Improving a nanobody against Ubiquitin-related modifier 1, one candidate at a time

The target was Ubiquitin-related modifier 1 from Pleosporineae, a small ubiquitin-like protein. Everything below, structures and outcomes alike, was computed; nothing was measured in an assay.

Target sequence: MSDDATIPITIEFSGGLEILFANQKKYNLSLPTKDESGEPATVAFLVRYLCDHIMKDPRKELFVLDDTVRPGILVLINEADWELEGEDKYQVQKDDHIMFVSTLHGG
Starting nanobody: QVQLQESGGGLVQAGGSLRLSCVASGRTSDNDRNVWFRQAPGKERKFVAAINSDLISLAESVKGRFTISRDNAKNTVHLQMNSLKPEDTAVYYCHSFDFELGEEYWGKGTQVTVSS

A model of the two together, with the target as the first chain:
Amino acid sequence: MSDDATIPITIEFSGGLEILFANQKKYNLSLPTKDESGEPATVAFLVRYLCDHIMKDPRKELFVLDDTVRPGILVLINEADWELEGEDKYQVQKDDHIMFVSTLHGG
Amino acid sequence: QVQLQESGGGLVQAGGSLRLSCVASGRTSDNDRNVWFRQAPGKERKFVAAINSDLISLAESVKGRFTISRDNAKNTVHLQMNSLKPEDTAVYYCHSFDFELGEEYWGKGTQVTVSS
Repeated sequence: MSDDATIPITIEFSGGLEILFANQKKYNLSLPTKDESGEPATVAFLVRYLCDHIMKDPRKELFVLDDTVRPGILVLINEADWELEGEDKYQVQKDDHIMFVSTLHGG
Repeated sequence: QVQLQESGGGLVQAGGSLRLSCVASGRTSDNDRNVWFRQAPGKERKFVAAINSDLISLAESVKGRFTISRDNAKNTVHLQMNSLKPEDTAVYYCHSFDFELGEEYWGKGTQVTVSS
């Protein structure tokens, strides 16, 4: 039986990070409920998914370092800092709003 | 080393306005990202607004009502809160992230109470 189920979520990029995503700040996604290994989708999977399917700029290093978001990028799960929610191990839920706020500088 | 001091909290009626200030002292940088968070009783601390250079981020719950600005000459970040609602009642915390050192700093918080 195929597990092609998805959940609706909202992704927002801010603080300059949207440049990597065609200058679009908000995305309404249908995220697969399972990762590449068949385990429940977490923020770690979401980050890979964004890089693989949504990001338009080749400079992945401005978003990801060592298989997680770069240090200093603020990750907000329904307005709460992801540190309060389990960081990249948080299991993404239906209707989540996940916002990434960059420390990228123009200078 | 860096000290953050919030001010401007208080009691206000719904529909009113308040302006919070966060003054930084000690070693600071113009490149720091400054954030306001808030925590209502019994709730998780939640993001309100951030500023990094001229780039502003706002929580959806405050868009159109709150604005954030920074006066680098005075090492001060402001949060202008308009059209306040009872659900805005919380302790508001100032936060700074020093990009060069990878360090973060928190203020002690200032209470905002919005009565109906």

Residues are numbered along each chain as shown. The target's site had a nonpolar strand patch (Leu74, Leu76, Val101), bordered by loops containing Gly15, Gly72 and Thr103. Acidic residues (Asp81, Glu83, Glu85) lay on one side, and Lys25 and Glu18 lay near Gly15. In the starting nanobody, Arg33 hydrogen-bonded to the backbone of target Gly72 and Val101, Phe37 and Phe47 covered the nonpolar strands, and Lys46 hydrogen-bonded to the backbone of Asn78. Binder Glu104 sat near target Glu83, two negative charges close together. Each candidate below was compared with the parent, the best design so far.

1. The first candidate combined Asn52 to Val (CDR2) with Glu100 to Tyr and Glu104 to Arg (both CDR3). Predicted binding to the target after these changes: reduced, tentatively. The parent stayed. Asn52 had hydrogen-bonded to the backbone of target Thr103, whereas Val52 only rested against that residue. Arg104 replaced a like-charge clash with a salt bridge to Glu83, and position 100 touched nothing steadily before or after. The contacts, a mix of loss and gain, do not explain the result.

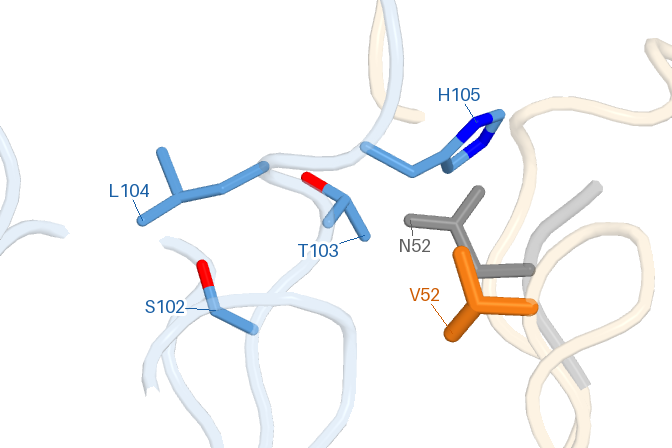
Asn52 to Val beside target Ser102, Thr103, Leu104 and His105, with the old side chain gray, the new one orange and the target's residues blue. Only one of the repeated predictions is pictured each time, with dashes for its possible hydrogen bonds; the discussion ignores those that don't recur across predictions.

2. The next candidate carried Arg33 to His (CDR1), with Leu55 to Trp and Ser57 to Phe (both CDR2). The predicted affinity of this variant, set against the parent, came out far behind. The parent stayed. Arg33 had held the backbone of Gly72 and Val101, Leu55 had lain against Gly15, and Ser57 had hydrogen-bonded to Ser14. The model could not place the variant reliably, so its new contacts are unknown. Two of the changes introduced large aromatics, and crowding is one possible reason.

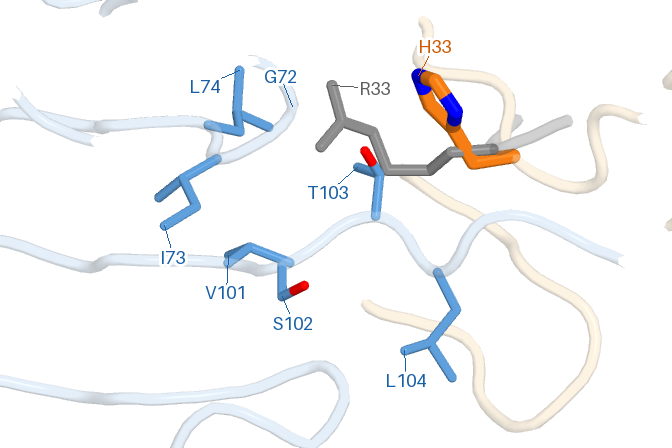
Arg33 to His, with target Gly72, Leu74, Val101 and Thr103 among the residues drawn.

3. Here the changes were Asn31 to Arg (CDR1), Leu58 to Phe and Ala59 to Asn (both CDR2). Now, when it came to this trio, binding to the target was predicted to get much worse. The parent stayed. Asn31 had made no steady contact, Leu58 had only grazed Met99, and Ala59 had sat against Glu79. Again no dependable placement emerged. All three new side chains were larger, so lack of room may have contributed, though no single change can be blamed.

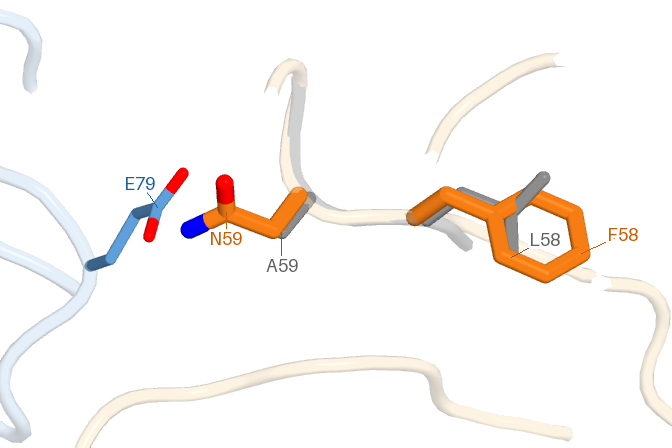
Leu58 to Phe and Ala59 to Asn near target Glu79, with the variant laid onto the earlier design's pose.

4. This candidate made one change, Glu100 to Tyr in CDR3. Predicted binding to the target after Glu100 to Tyr: unchanged, tentatively. The parent stayed. Neither side chain made a steady contact with the target, which probably left little to win or lose. Elsewhere, Val35 settled against Leu74.

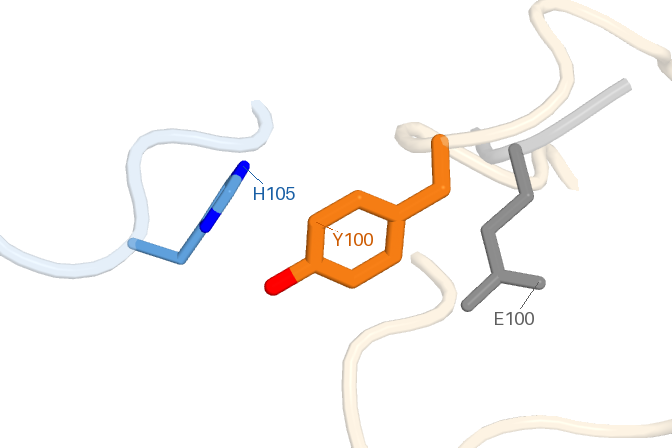
Glu100 to Tyr, with target His105 drawn.

5. Asn31 to Ile and Arg33 to Met (both CDR1) were joined by Asn52 to Thr (CDR2). The predicted affinity of this variant, set against the parent, came out far behind. The parent stayed. The changes removed Arg33, with its two backbone hydrogen bonds, and Asn52, with its one to Thr103. The variant's placement was unreliable. Met has no charge and cannot replace the hydrogen bonds of Arg, which may be part of the cost, but the three changes were never separated.

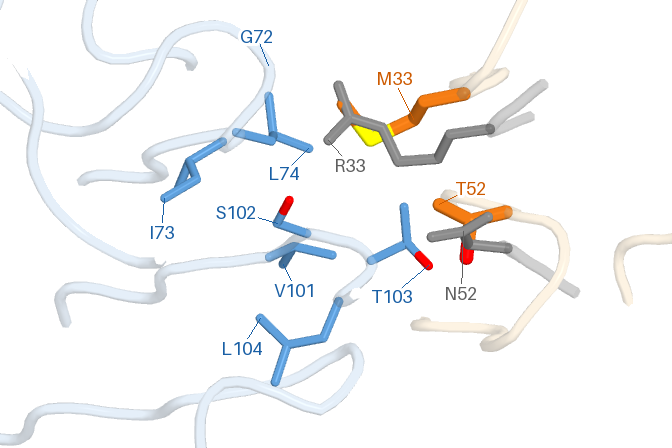
Arg33 to Met and Asn52 to Thr, with target Gly72, Leu74, Val101 and Thr103 among the residues drawn.

6. This candidate took Asn52 to Val and Leu55 to Glu in CDR2, and Glu100 to Tyr in CDR3. Now, when it came to this combination, binding to the target was predicted to get better. It became the new parent. Leu55 had merely lain against Gly15. Glu55 hydrogen-bonded to Ser14 and to the backbone of Gly15 and formed a salt bridge with Lys25, despite sitting near the like-charged Glu18. Val52 now met both Gly15 and Thr103, and the whole pose shifted. The opposite charges of Glu55 and Lys25 offer a likely reason, since Glu100 to Tyr had been neutral alone, but Leu55 to Glu was not tested by itself.

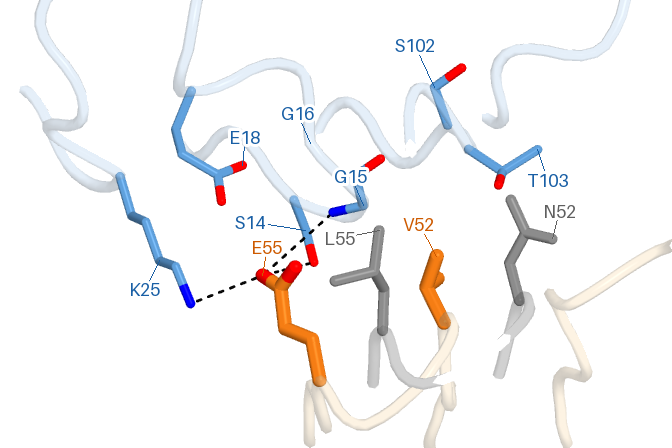
Asn52 to Val and Leu55 to Glu, with target Ser14, Gly15, Glu18, Lys25 and Thr103 among the residues drawn.

7. Three CDR3 changes followed: Phe97 to Met, Leu101 to Asn and Glu104 to Arg. Predicted binding to the target after these changes: improved, tentatively. This candidate became the parent. Met97 kept the contact Phe97 had made with Gly72 and added Leu74. Asn101 lightly met Pro71, where Leu101 had made no steady contact. Arg104 turned a repulsion near Glu83 into salt bridges with Asp81 and Glu83. That reversal of charge probably helped, though the credit cannot be divided among the three.

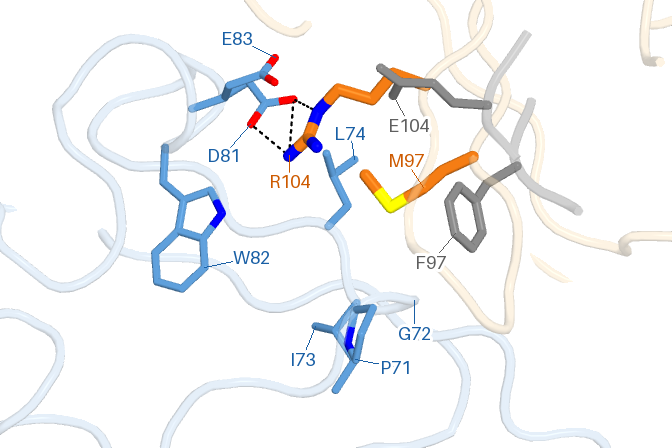
Phe97 to Met and Glu104 to Arg, with target Gly72, Leu74, Asp81 and Glu83 among the residues drawn.

8. A single CDR3 change came next, Gly102 to Pro. The predicted affinity of the Gly102 to Pro variant, set against the parent, came out far behind. The parent stayed. Gly102 had only skimmed target Pro71; Pro102 pressed against it more fully, while Met97 lost its contact with Leu74. The added bulk may have disturbed the neighboring fit.

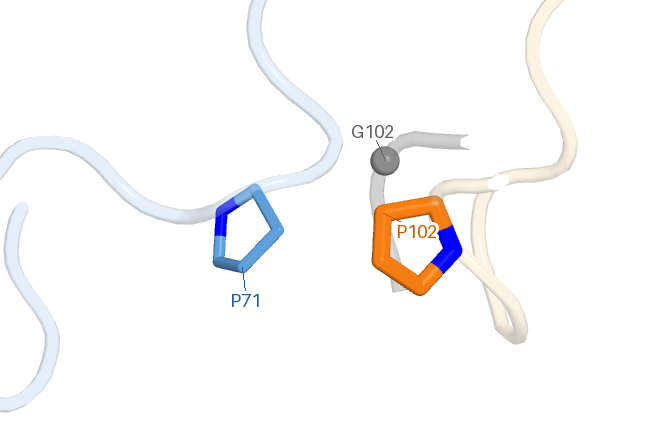
Gly102 to Pro beside target Pro71.

9. This candidate joined Arg33 to Ile (CDR1) with Asp98 to Gln and Phe99 to Glu (both CDR3). Now, when it came to this set, binding to the target was predicted to stay about where it was. The parent stayed. Ile33 gave up the hydrogen bonds to Gly72 and Val101 but lay against Leu74, Val101 and Ser102. Phe99 had rested on Arg70 and Thr103, while Glu99 made only light contacts. Gln98, like Asp98, just grazed Gly72. Nonpolar contact by Ile33 may have offset some of what was lost.

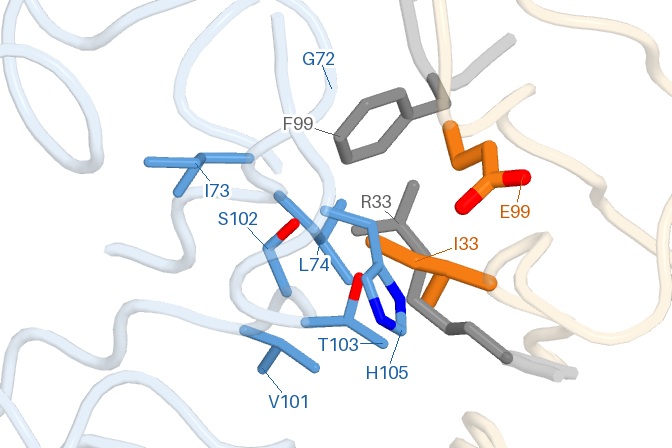
Arg33 to Ile and Phe99 to Glu, with target Gly72, Leu74, Val101, Thr103 and His105 among the residues drawn.

10. Asp98 to Ile, in CDR3, was tried alone. Predicted binding to the target after Asp98 to Ile: reduced, tentatively. The parent stayed. Both side chains met Gly72 only lightly, and the one listed loss was Arg33's contact with Thr103. That is too little to explain the drop.

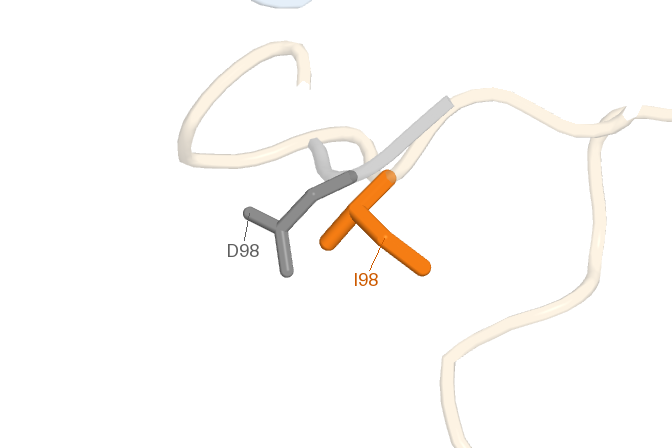
Asp98 to Ile, with no target residue close enough to be drawn.

11. Arg33 to Tyr (CDR1) was combined with Asp98 to Tyr and Gly102 to Leu (both CDR3). The predicted affinity of this variant, set against the parent, came out far behind. The parent stayed. Tyr33 rested on Leu74 but lost Arg33's hydrogen bonds to Gly72 and Val101. Tyr98 had no steady contact, Leu102 touched Pro71 and Gly72 only lightly, and Met97 came away from Leu74. The extra size at position 102 may have contributed, as may the lost hydrogen bonds.

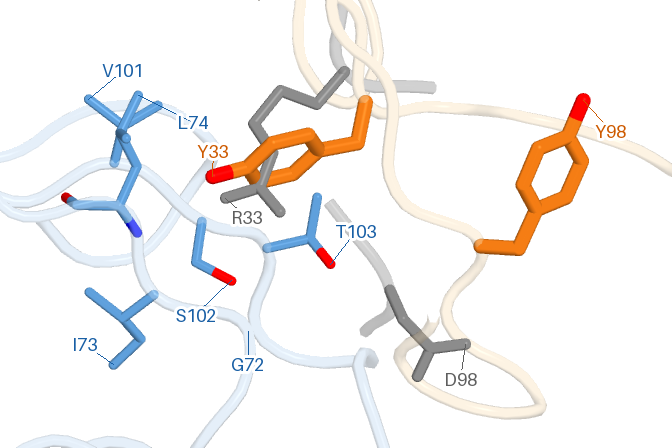
Arg33 to Tyr and Asp98 to Tyr, with target Gly72, Leu74, Val101 and Thr103 among the residues drawn.

12. Three CDR3 positions changed together: Asp98 to Gly, Gly102 to Tyr and Arg104 to His. Now, when it came to this set, binding to the target was predicted to get much worse. The parent stayed. Tyr102 lay against Pro71, Gly98 lost its predecessor's slight contact with Gly72, and His104 reached nothing, ending the salt bridges to Asp81 and Glu83. Arg33 and Phe47 gained contact with Leu74, but Met97 lost it. Losing the charge pairing is a plausible cause, alongside the bulk at 102.

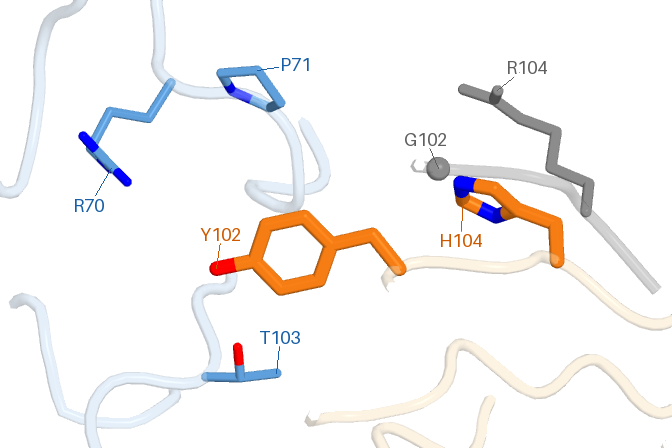
Gly102 to Tyr and Arg104 to His near target Arg70, Pro71 and Thr103, with the old binder laid onto the new pose.

13. Gly102 to Lys, again in CDR3, was made alone. Predicted binding to the target after Gly102 to Lys: strongly reduced, tentatively. The parent stayed. Lys102 made fuller contact with Pro71 than Gly102 had, and no other contact changed. More contact did not mean a better design here; a long side chain may simply have had too little room.

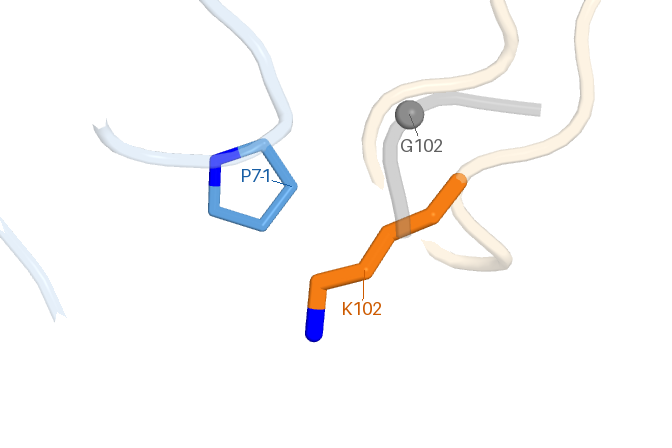
Gly102 to Lys beside target Pro71.

14. This candidate changed Ser29 to Asp in CDR1. The predicted affinity of the Ser29 to Asp variant, set against the parent, came out ahead. It became the new parent. Neither Ser29 nor Asp29 touched the target steadily. The gains appeared at Phe99, whose backbone now hydrogen-bonded to Arg70 and whose side chain reached Leu104. How a change at position 29 would produce them is not clear from the contacts.

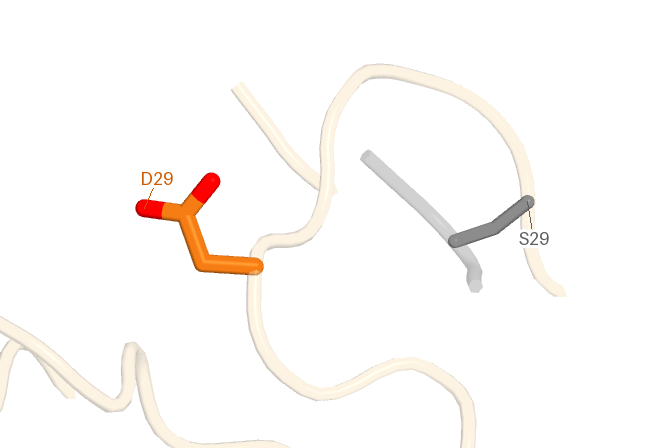
Ser29 to Asp, with the old binder laid onto the new pose and no target residue close enough to be drawn.

15. Tyr100 to Leu, Gly102 to Ala and Arg104 to Phe were made together in CDR3. Now, when it came to this trio, binding to the target was predicted to get much worse. The parent stayed. Tyr100 had lightly met Arg70 and Pro71, Gly102 had done the same with Pro71 and Gly72, and Arg104 had bridged Asp81 and Glu83. The variant could not be placed with confidence. Uncharged Phe104 cannot form those salt bridges, a probable part of the loss.

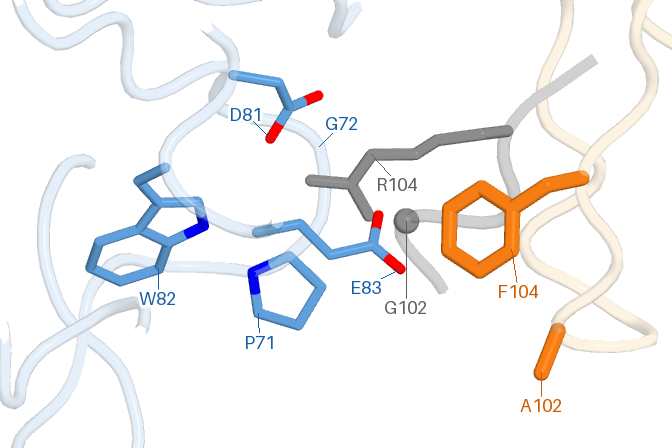
Gly102 to Ala and Arg104 to Phe, with target Pro71, Gly72, Asp81 and Glu83 among the residues drawn.

16. The changes here were Ser53 to Leu and Glu55 to His (both CDR2), and Asp98 to Gln (CDR3). Predicted binding to the target after these changes: strongly reduced, tentatively. The parent stayed. Leu53 kept Ser53's contact with His105, and Gln98 still grazed Gly72. His55 touched only Gly15, losing the links to Ser14 and Lys25. Arg33 also let go of Val101 and Thr103, while gaining a hydrogen bond to Ser102. Without Glu55's negative charge, the pairing with Lys25 was gone, which may explain some of the drop.

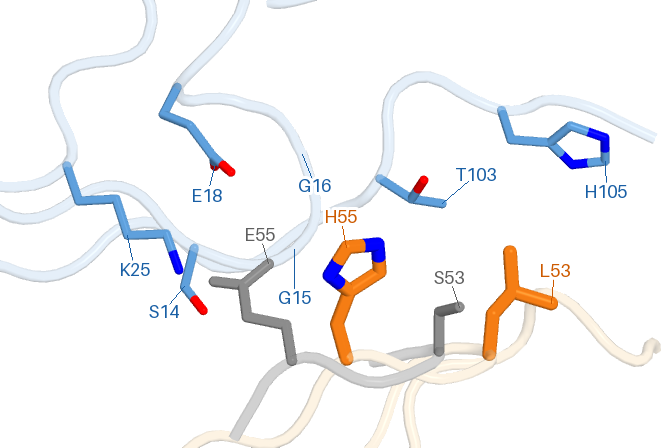
Ser53 to Leu and Glu55 to His, with target Ser14, Gly15, Lys25 and His105 among the residues drawn.

The best design overall was the Ser29 to Asp candidate, which also carried Asn52 to Val, Leu55 to Glu, Phe97 to Met, Glu100 to Tyr, Leu101 to Asn and Glu104 to Arg. It was predicted to bind far better than the starting nanobody.

Final nanobody: QVQLQESGGGLVQAGGSLRLSCVASGRTDDNDRNVWFRQAPGKERKFVAAIVSDEISLAESVKGRFTISRDNAKNTVHLQMNSLKPEDTAVYYCHSMDFYNGERYWGKGTQVTVSS

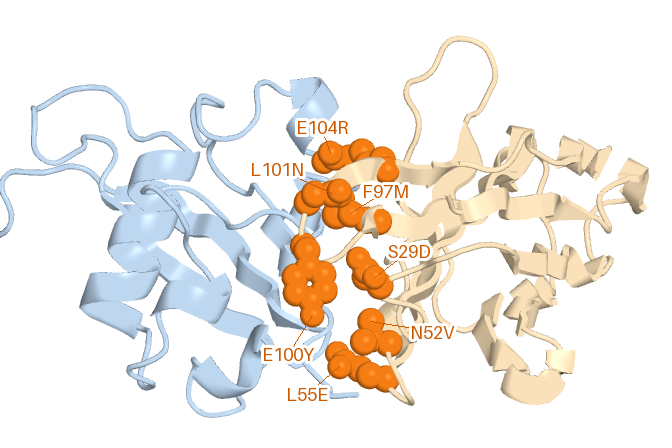
The whole final complex, with the target pale blue, the binder pale orange and the side chains that differ from the start shown as orange spheres.

What this target wants from a binder, as far as the predictions go, is charge matched at two edges and a close fit between them. At position 104 they favored a positive Arg facing Asp81 and Glu83; His and Phe appeared only in sets that fell far behind, and Arg itself was in one losing set as well as a winning one. At 55 they favored a negative Glu, which can reach Lys25 and Ser14, though it too was tested only in company.

Position 102 gave the clearest warning: keep Gly. Pro and Lys each did great harm alone, and Ala, Leu and Tyr all appeared in failing sets. Arg33 looked valuable for its hydrogen bonds to Gly72 and Val101; His, Met and Tyr featured in large losses, yet a set with Ile held even. At 97, Met suited the patch around Gly72 and Leu74, and at 52 Val was acceptable alongside Glu55. Asp98 was best not made Ile, while Gln gave mixed results in combinations. Phe37, Lys46 and Phe47 supplied framework contacts throughout and were never varied. Finally, Asp29 helped without touching the target, a reminder that contacts alone do not account for every prediction.